# A nanobody against a putative quinol monooxygenase

The target is a putative quinol monooxygenase from Serratia. The site considered here combines a helical surface, a short loop and the beta strand that follows.

Target sequence: MEVRVIATLQAKPDSIEVVSDAVHEIIEASRLEVGNLQYDLHRDMDQPGTFVFFERWASSEALEKHNATEHFKRFVSQVDGKLEALDIKKLKKIA

Starting nanobody (VHH): EVQLVESGGGLVEAGGSLRLSCVASGLYFPLYYMAWFRQVPGQEREFVSHIGFTNANTYYADSVKGRFTISRDNAKNAMYLQMNELKPDDTAVYYCAARRLRRNLGLSPESYEFWGQGTQVTVSS

Predicted complex (target, then binder):
Amino acid sequence: MEVRVIATLQAKPDSIEVVSDAVHEIIEASRLEVGNLQYDLHRDMDQPGTFVFFERWASSEALEKHNATEHFKRFVSQVDGKLEALDIKKLKKIA
Amino acid sequence: EVQLVESGGGLVEAGGSLRLSCVASGLYFPLYYMAWFRQVPGQEREFVSHIGFTNANTYYADSVKGRFTISRDNAKNAMYLQMNELKPDDTAVYYCAARRLRRNLGLSPESYEFWGQGTQVTVSS
Repeated sequence: MEVRVIATLQAKPDSIEVVSDAVHEIIEASRLEVGNLQYDLHRDMDQPGTFVFFERWASSEALEKHNATEHFKRFVSQVDGKLEALDIKKLKKIA
Repeated sequence: EVQLVESGGGLVEAGGSLRLSCVASGLYFPLYYMAWFRQVPGQEREFVSHIGFTNANTYYADSVKGRFTISRDNAKNAMYLQMNELKPDDTAVYYCAARRLRRNLGLSPESYEFWGQGTQVTVSS
């Protein structure tokens, strides 16, 4: 069953470029994962430095594998200490 | 179900060392900020140390800086507190705590979503 994820990252004001680089860097590898169906990066239109991922994964197992990849671990290392907030919602489509 | 389980407490002489462990389950550990707090009966929980997503992001209360080292192993879902040069004033129940990163939250106990049951550390003079 598909799992949908909305991940919102709010960069610290002095870290917007570092966080921007990190969120752009992870996209290609994430899209190449077997269980990835969608991995789209967005920028909040009103809040500079706020980035939002829309993700679709074929299963919970696919998402768990994503979280264990080297590109995900690198991403975590790049943004650690650079964020004011990180919100991750795991969703099932119901309509 | 989220669980945080501390271990490694005990009785030690002043000047000695202990290493505390906290093992987490039921949450995605790499994306949680972690901390150690301690409490003496009749007092509020006191902040000891904080760690972000990696070992590069740490912070210590002034009373323990230079003596305590916080670390984490994300592959094992574990956080540690190495306590050196222990003093009788370090005697307390030590708690592992976890939180998500949210705007405008500090290092007070109210900022933490999950807590362990605590492990006793007793430092004799």

Numbering is sequential along each chain, with no antibody scheme applied. At the start, the binder's CDR1 loop sets Tyr28 against target Asn67 and Phe72, and Leu31 against target Phe72 and Leu86. In CDR2, Phe53, Thr54 and Asn57 gather around target Asp80, while Leu101 of CDR3 lies along the strand.

Every structure and every effect on binding described here comes from computation, not experiment. Each step is compared with the parent sequence, meaning the best design so far.

## The strand and the Asp80 loop

Step 1 mutates binder Arg102 to Gly, and the design ranks worse. The arginine only grazes target Glu84 and Ala85, yet the variant cannot be placed reliably on the target. Glycine may make CDR3 too flexible.

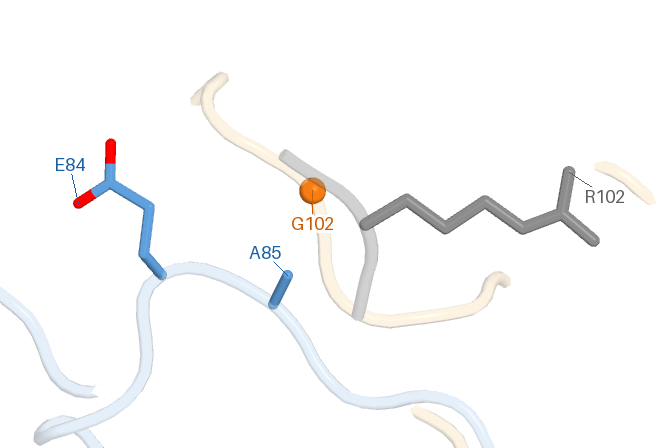
Arg102 to Gly near target Glu84 and Ala85, with the old side chain gray, the new one orange and target residues blue. These views use one predicted model apiece and draw its polar contacts as dashes; the description keeps to bonds found in a majority of the models.

In step 2, Thr54 to Lys in CDR2 is computed to be strongly unfavorable. Threonine packs against target Asp80 and hydrogen-bonds to it through both backbone and side chain; with lysine, no dependable complex emerges. Despite its complementary charge, a long lysine probably cannot reproduce the geometry of a short hydroxyl-bearing side chain.

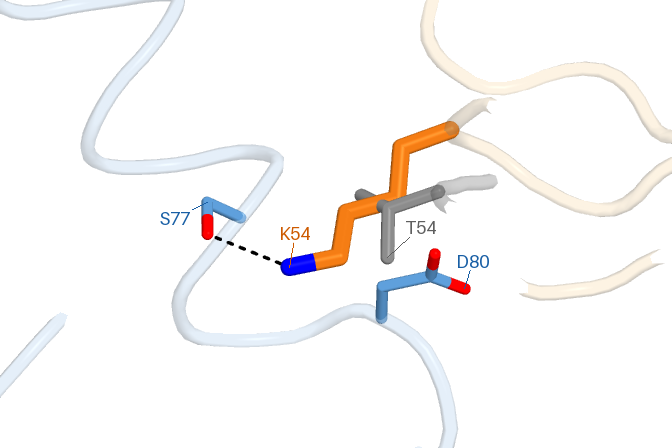
Thr54 to Lys, with target Ser77 and Asp80.

Step 3 takes binder Arg103 to Ile, and predicted binding is weaker. Arginine brushes target Gln10, Glu84 and Ala85, while the variant's placement is uncertain. A branched hydrocarbon may suit this partly polar, acidic neighborhood poorly.

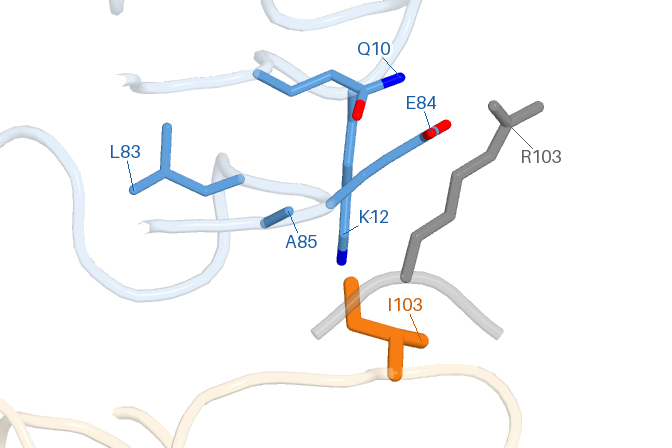
Arg103 to Ile, overlaid on the parent's pose, near target Gln10, Glu84 and Ala85.

## The hydrophobic patch and its borders

Step 4, binder Leu31 to Arg, is predicted to be very damaging. Leucine rests on target Phe72 and Leu86, and the arginine variant finds no convincing pose. The likely cost is burying a charge against nonpolar side chains.

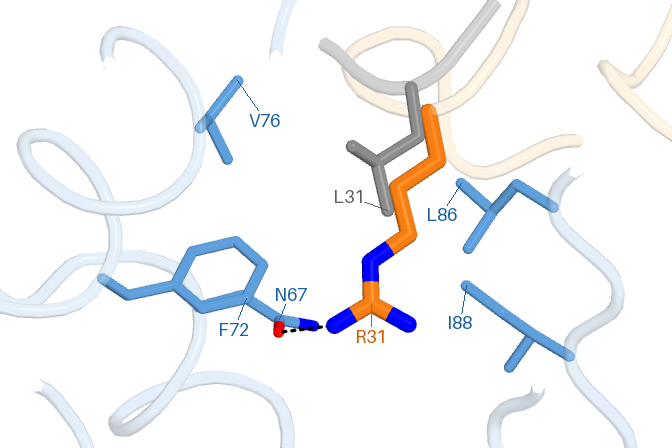
Leu31 to Arg among target Phe72, Val76, Leu86 and Ile88.

Step 5 combines three binder mutations: Phe53 to Leu, Leu101 to Ile and Arg103 to Lys. The design ranks far better and becomes the parent sequence. Leu53 gives up phenylalanine's contact with target Leu86 but still packs against Val76 and Asp80, keeping the backbone hydrogen bond to the latter. Ile101 shifts its packing from target Glu84 to Leu86, retaining Leu83, Ala85 and a backbone-to-backbone hydrogen bond with Leu86.

Lys103 forms a similar backbone bond with target Glu84, where arginine had only light contact, and binder Tyr28 gains a hydrogen bond to target Asn67. Closer pairing of CDR3 with the strand is a plausible explanation, but no single mutation can be credited.

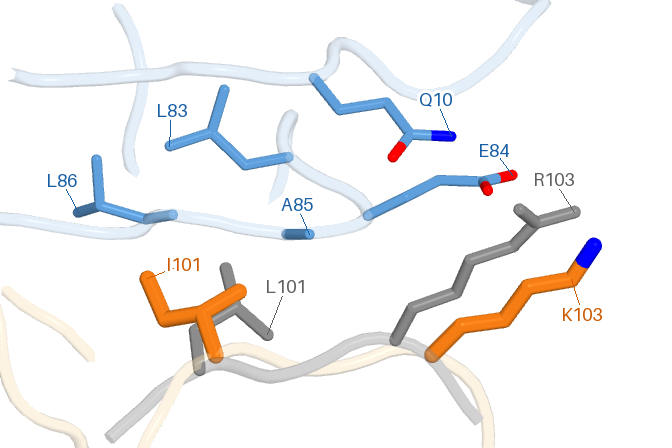
Leu101 to Ile and Arg103 to Lys beside target Gln10 and Leu83 through Leu86.

Step 6 tries Thr54 to Lys in the new parent sequence, and predicted binding is much weaker. Threonine now touches target Val76 and Ser77 besides bonding to Asp80. The variant has no trustworthy pose, which suggests that lysine disrupts this close fit.

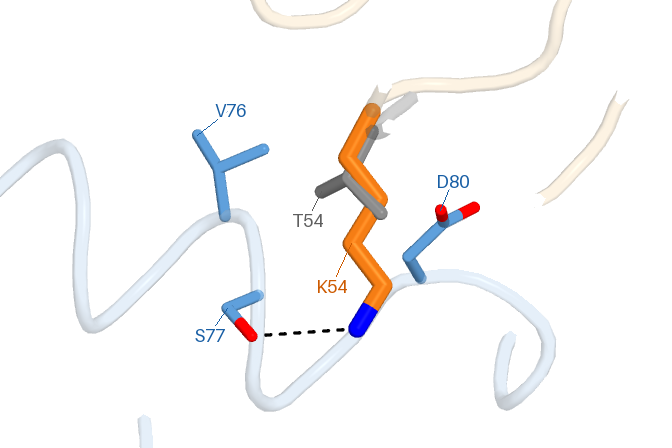
Thr54 to Lys, with target Val76, Ser77 and Asp80.

With binder Leu31 to Glu, step 7 ranks far worse. Leucine here contacts target Phe72, Leu86 and Ile88, whereas glutamate leaves the complex ill-defined. This patch appears to reject charge of either sign.

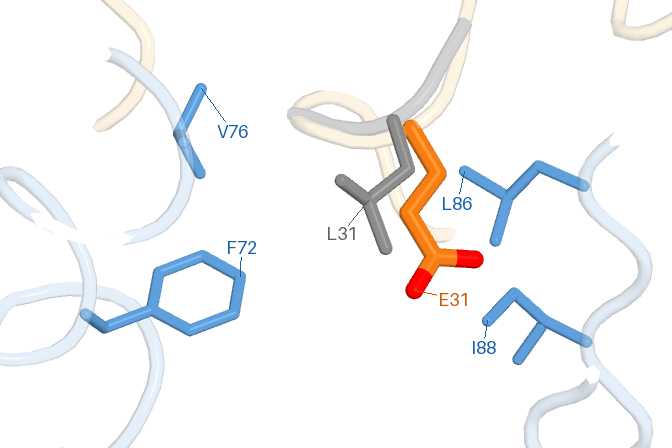
Leu31 to Glu, overlaid on the parent's pose, among target Phe72, Val76, Leu86 and Ile88.

Step 8 changes binder Pro30 to Ala, Tyr33 to Trp and Leu53 to Tyr, a set computed to be highly unfavorable. In the parent sequence, Pro30 leans on target Phe72, Tyr33 skims Asp80 and Gly81, and Leu53 meets Val76 and Asp80. The variant cannot be positioned with confidence. Larger rings may crowd the target loop, or alanine may loosen CDR1, but these effects cannot be separated.

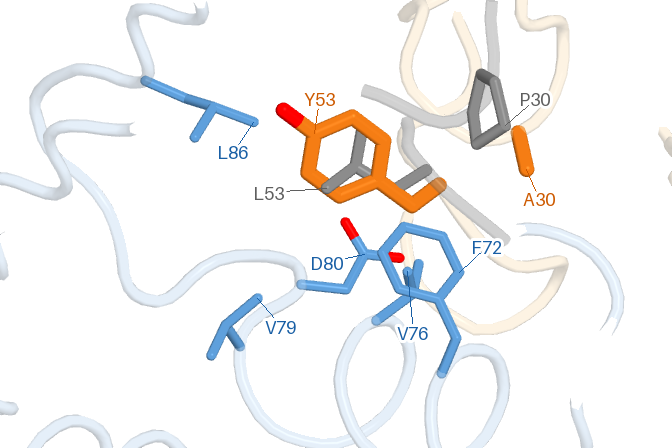
Leu53 to Tyr and Pro30 to Ala, with target Phe72, Val76, Val79, Asp80 and Leu86.

Step 9 shortens binder Leu31 to Val, and predicted binding weakens. Valine keeps target Leu86 and Ile88 but loses Phe72. Staying nonpolar costs less than adding charge, yet leucine's reach seems necessary to span the patch.

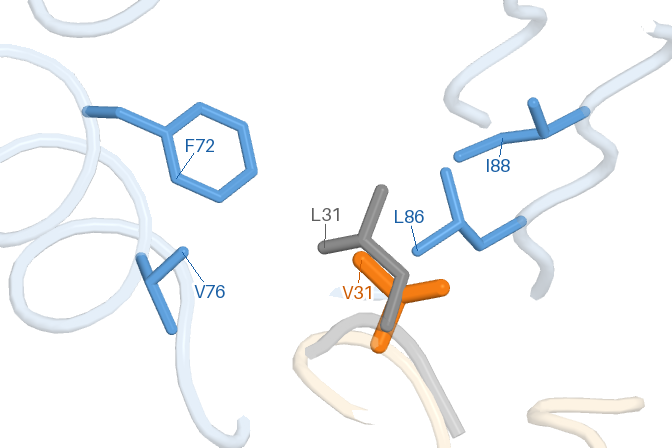
Leu31 to Val, facing target Phe72, Val76, Leu86 and Ile88.

In step 10, binder Leu53 to Arg is predicted to be severely damaging. Leucine's contacts with target Val76 and Asp80 give way to an unreliable pose. Although Asp80 offers an opposite charge, arginine is probably too long and polar for the space beside Val76.

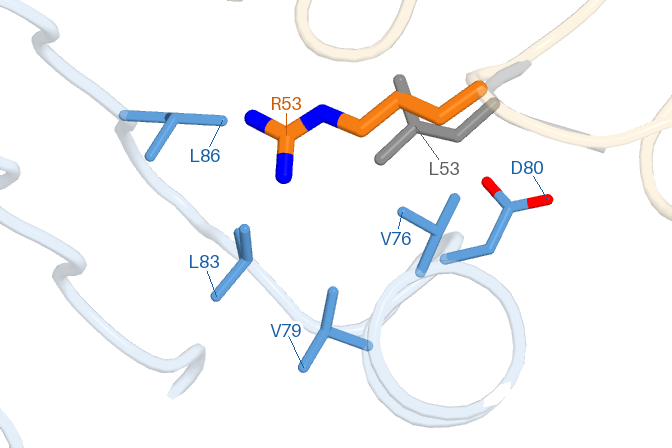
Leu53 to Arg, overlaid on the parent's pose, near target Val76, Val79, Asp80, Leu83 and Leu86.

## Around Asp80 and Gly81

Step 11 brings together binder Tyr33 to Phe, Asn57 to Lys and Arg100 to Lys, and it ranks worse. Phe33 still grazes target Asp80, though no longer Gly81, and Lys100 preserves the salt bridge to target Asp87. Lys57 touches Asp80 but lacks asparagine's hydrogen bond. That loss may outweigh a new salt bridge from binder Lys103 to target Glu84, although no mutation is tested alone.

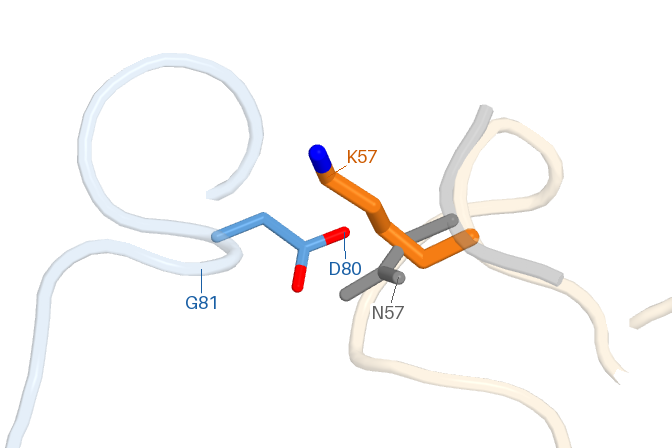
Asn57 to Lys beside target Asp80 and Gly81.

Gly52 to Ile in CDR2, step 12, makes predicted binding far weaker. Glycine only just reaches target Asp80, and the variant has no well-defined placement. A bulky side chain could distort the loop that presents binder residues 53, 54 and 57.

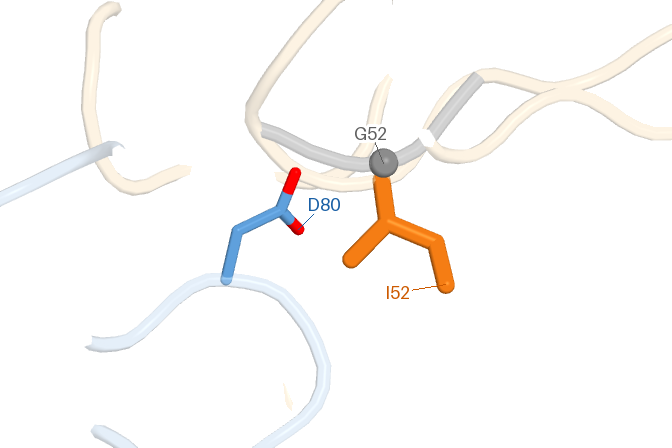
Gly52 to Ile near target Asp80.

Step 13 mutates binder Tyr33 to Glu, which is computed to be favorable and is carried forward. Tyrosine's light contacts with target Asp80 and Gly81 disappear, and glutamate makes no lasting ones. Meanwhile, binder Lys103 gains a salt bridge to target Glu84, so the benefit may be indirect.

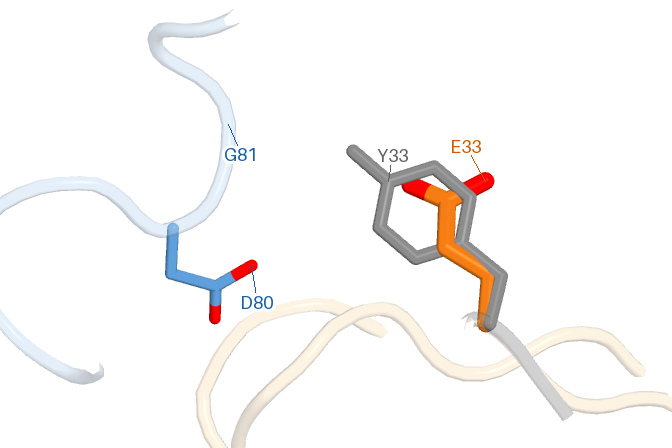
Tyr33 to Glu, with target Asp80 and Gly81.

## CDR1 and the helical surface

In step 14, binder Tyr32 to Val ranks better and joins the parent sequence. Neither residue holds a consistent contact with the target, and the salt bridge from binder Arg100 to target Asp87 is lost. The contacts do not explain this gain.

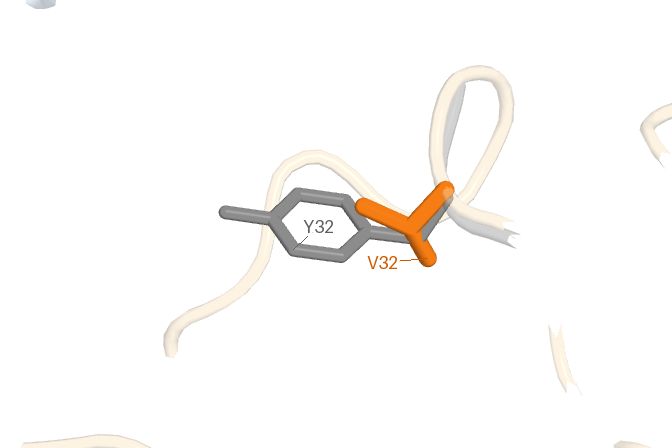
Tyr32 to Val, with no target residue close enough to draw.

Step 15, binder Pro30 to Phe, is predicted to be damaging. Phenylalanine keeps proline's contact with target Phe72 and adds Asn67, while binder Tyr28 picks up target Lys90. However, Tyr28 loses its hydrogen bond to Asn67, binder Leu31 leaves Phe72, and binder Ile101 loses its backbone bond with target Leu86. The larger ring seems to gain local contact by shifting the wider interface.

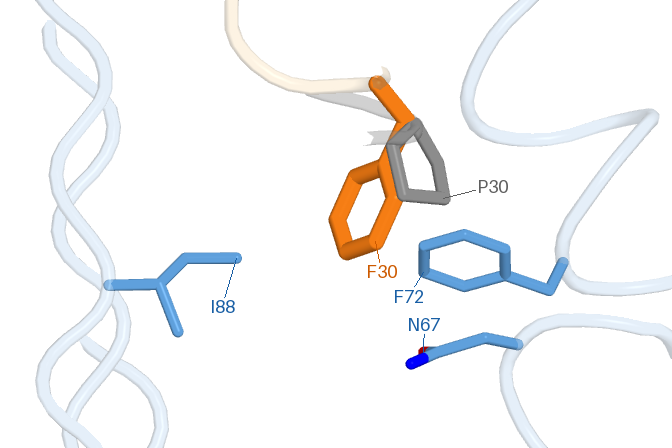
Pro30 to Phe near target Asn67, Phe72 and Ile88.

Step 16 puts Thr54 to Lys into the current parent sequence, and the design ranks far worse. Threonine's packing on target Val76, Ser77 and Asp80 and its hydrogen bonds to Asp80 again give way to an uncertain pose. The same result in three backgrounds points to a local requirement.

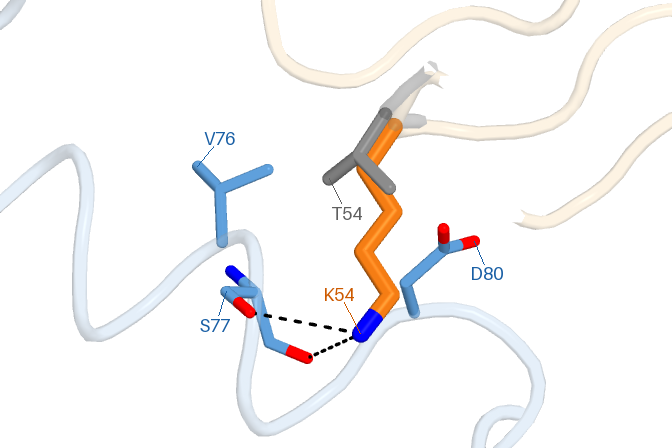
Thr54 to Lys against target Val76, Ser77 and Asp80.

## The whole interface

The best design comes from step 14 and ranks far better than the start, with a confidently predicted interface. It carries Tyr32 to Val, Tyr33 to Glu, Phe53 to Leu, Leu101 to Ile and Arg103 to Lys.

Final sequence: EVQLVESGGGLVEAGGSLRLSCVASGLYFPLVEMAWFRQVPGQEREFVSHIGLTNANTYYADSVKGRFTISRDNAKNAMYLQMNELKPDDTAVYYCAARRIRKNLGLSPESYEFWGQGTQVTVSS

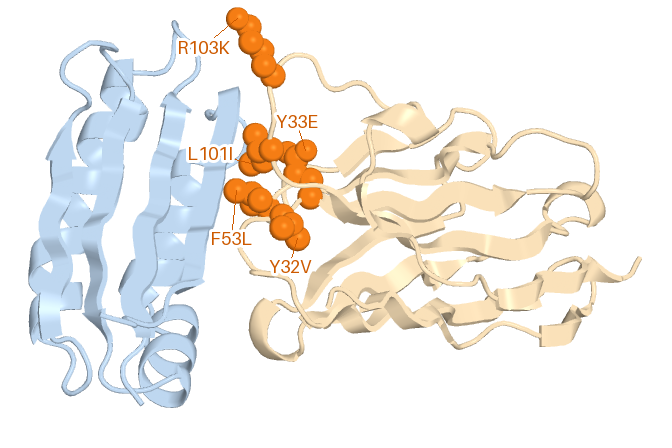
The final complex, with the target pale blue, the binder pale orange and side chains that differ from the start as orange spheres.

The predictions favor a binder that engages three areas. Over target Phe72, Leu86 and Ile88, they favor a nonpolar side chain with leucine's reach at binder position 31, supported by compact Pro30 and by Tyr28 bonding to target Asn67. Around target Asp80, they favor neutral hydrogen bonding from binder Thr54 and Asn57, with tiny Gly52 and hydrophobic Leu53 alongside. Along the strand, they favor backbone pairing from nonpolar Ile101 to target Leu86 and from positively charged Lys103 to target Glu84, with binder Arg102 bonding to the Leu86 backbone. Just outside the contacts, binder Val32 and Glu33 rank above the original tyrosines.

The predictions disfavor charge or a shorter side chain at binder position 31, bulk at 30 or 52, glycine at 102 and isoleucine at 103. They also argue against long, positively charged side chains aimed at target Asp80, where fit and hydrogen-bond geometry appear to matter more than opposite charge.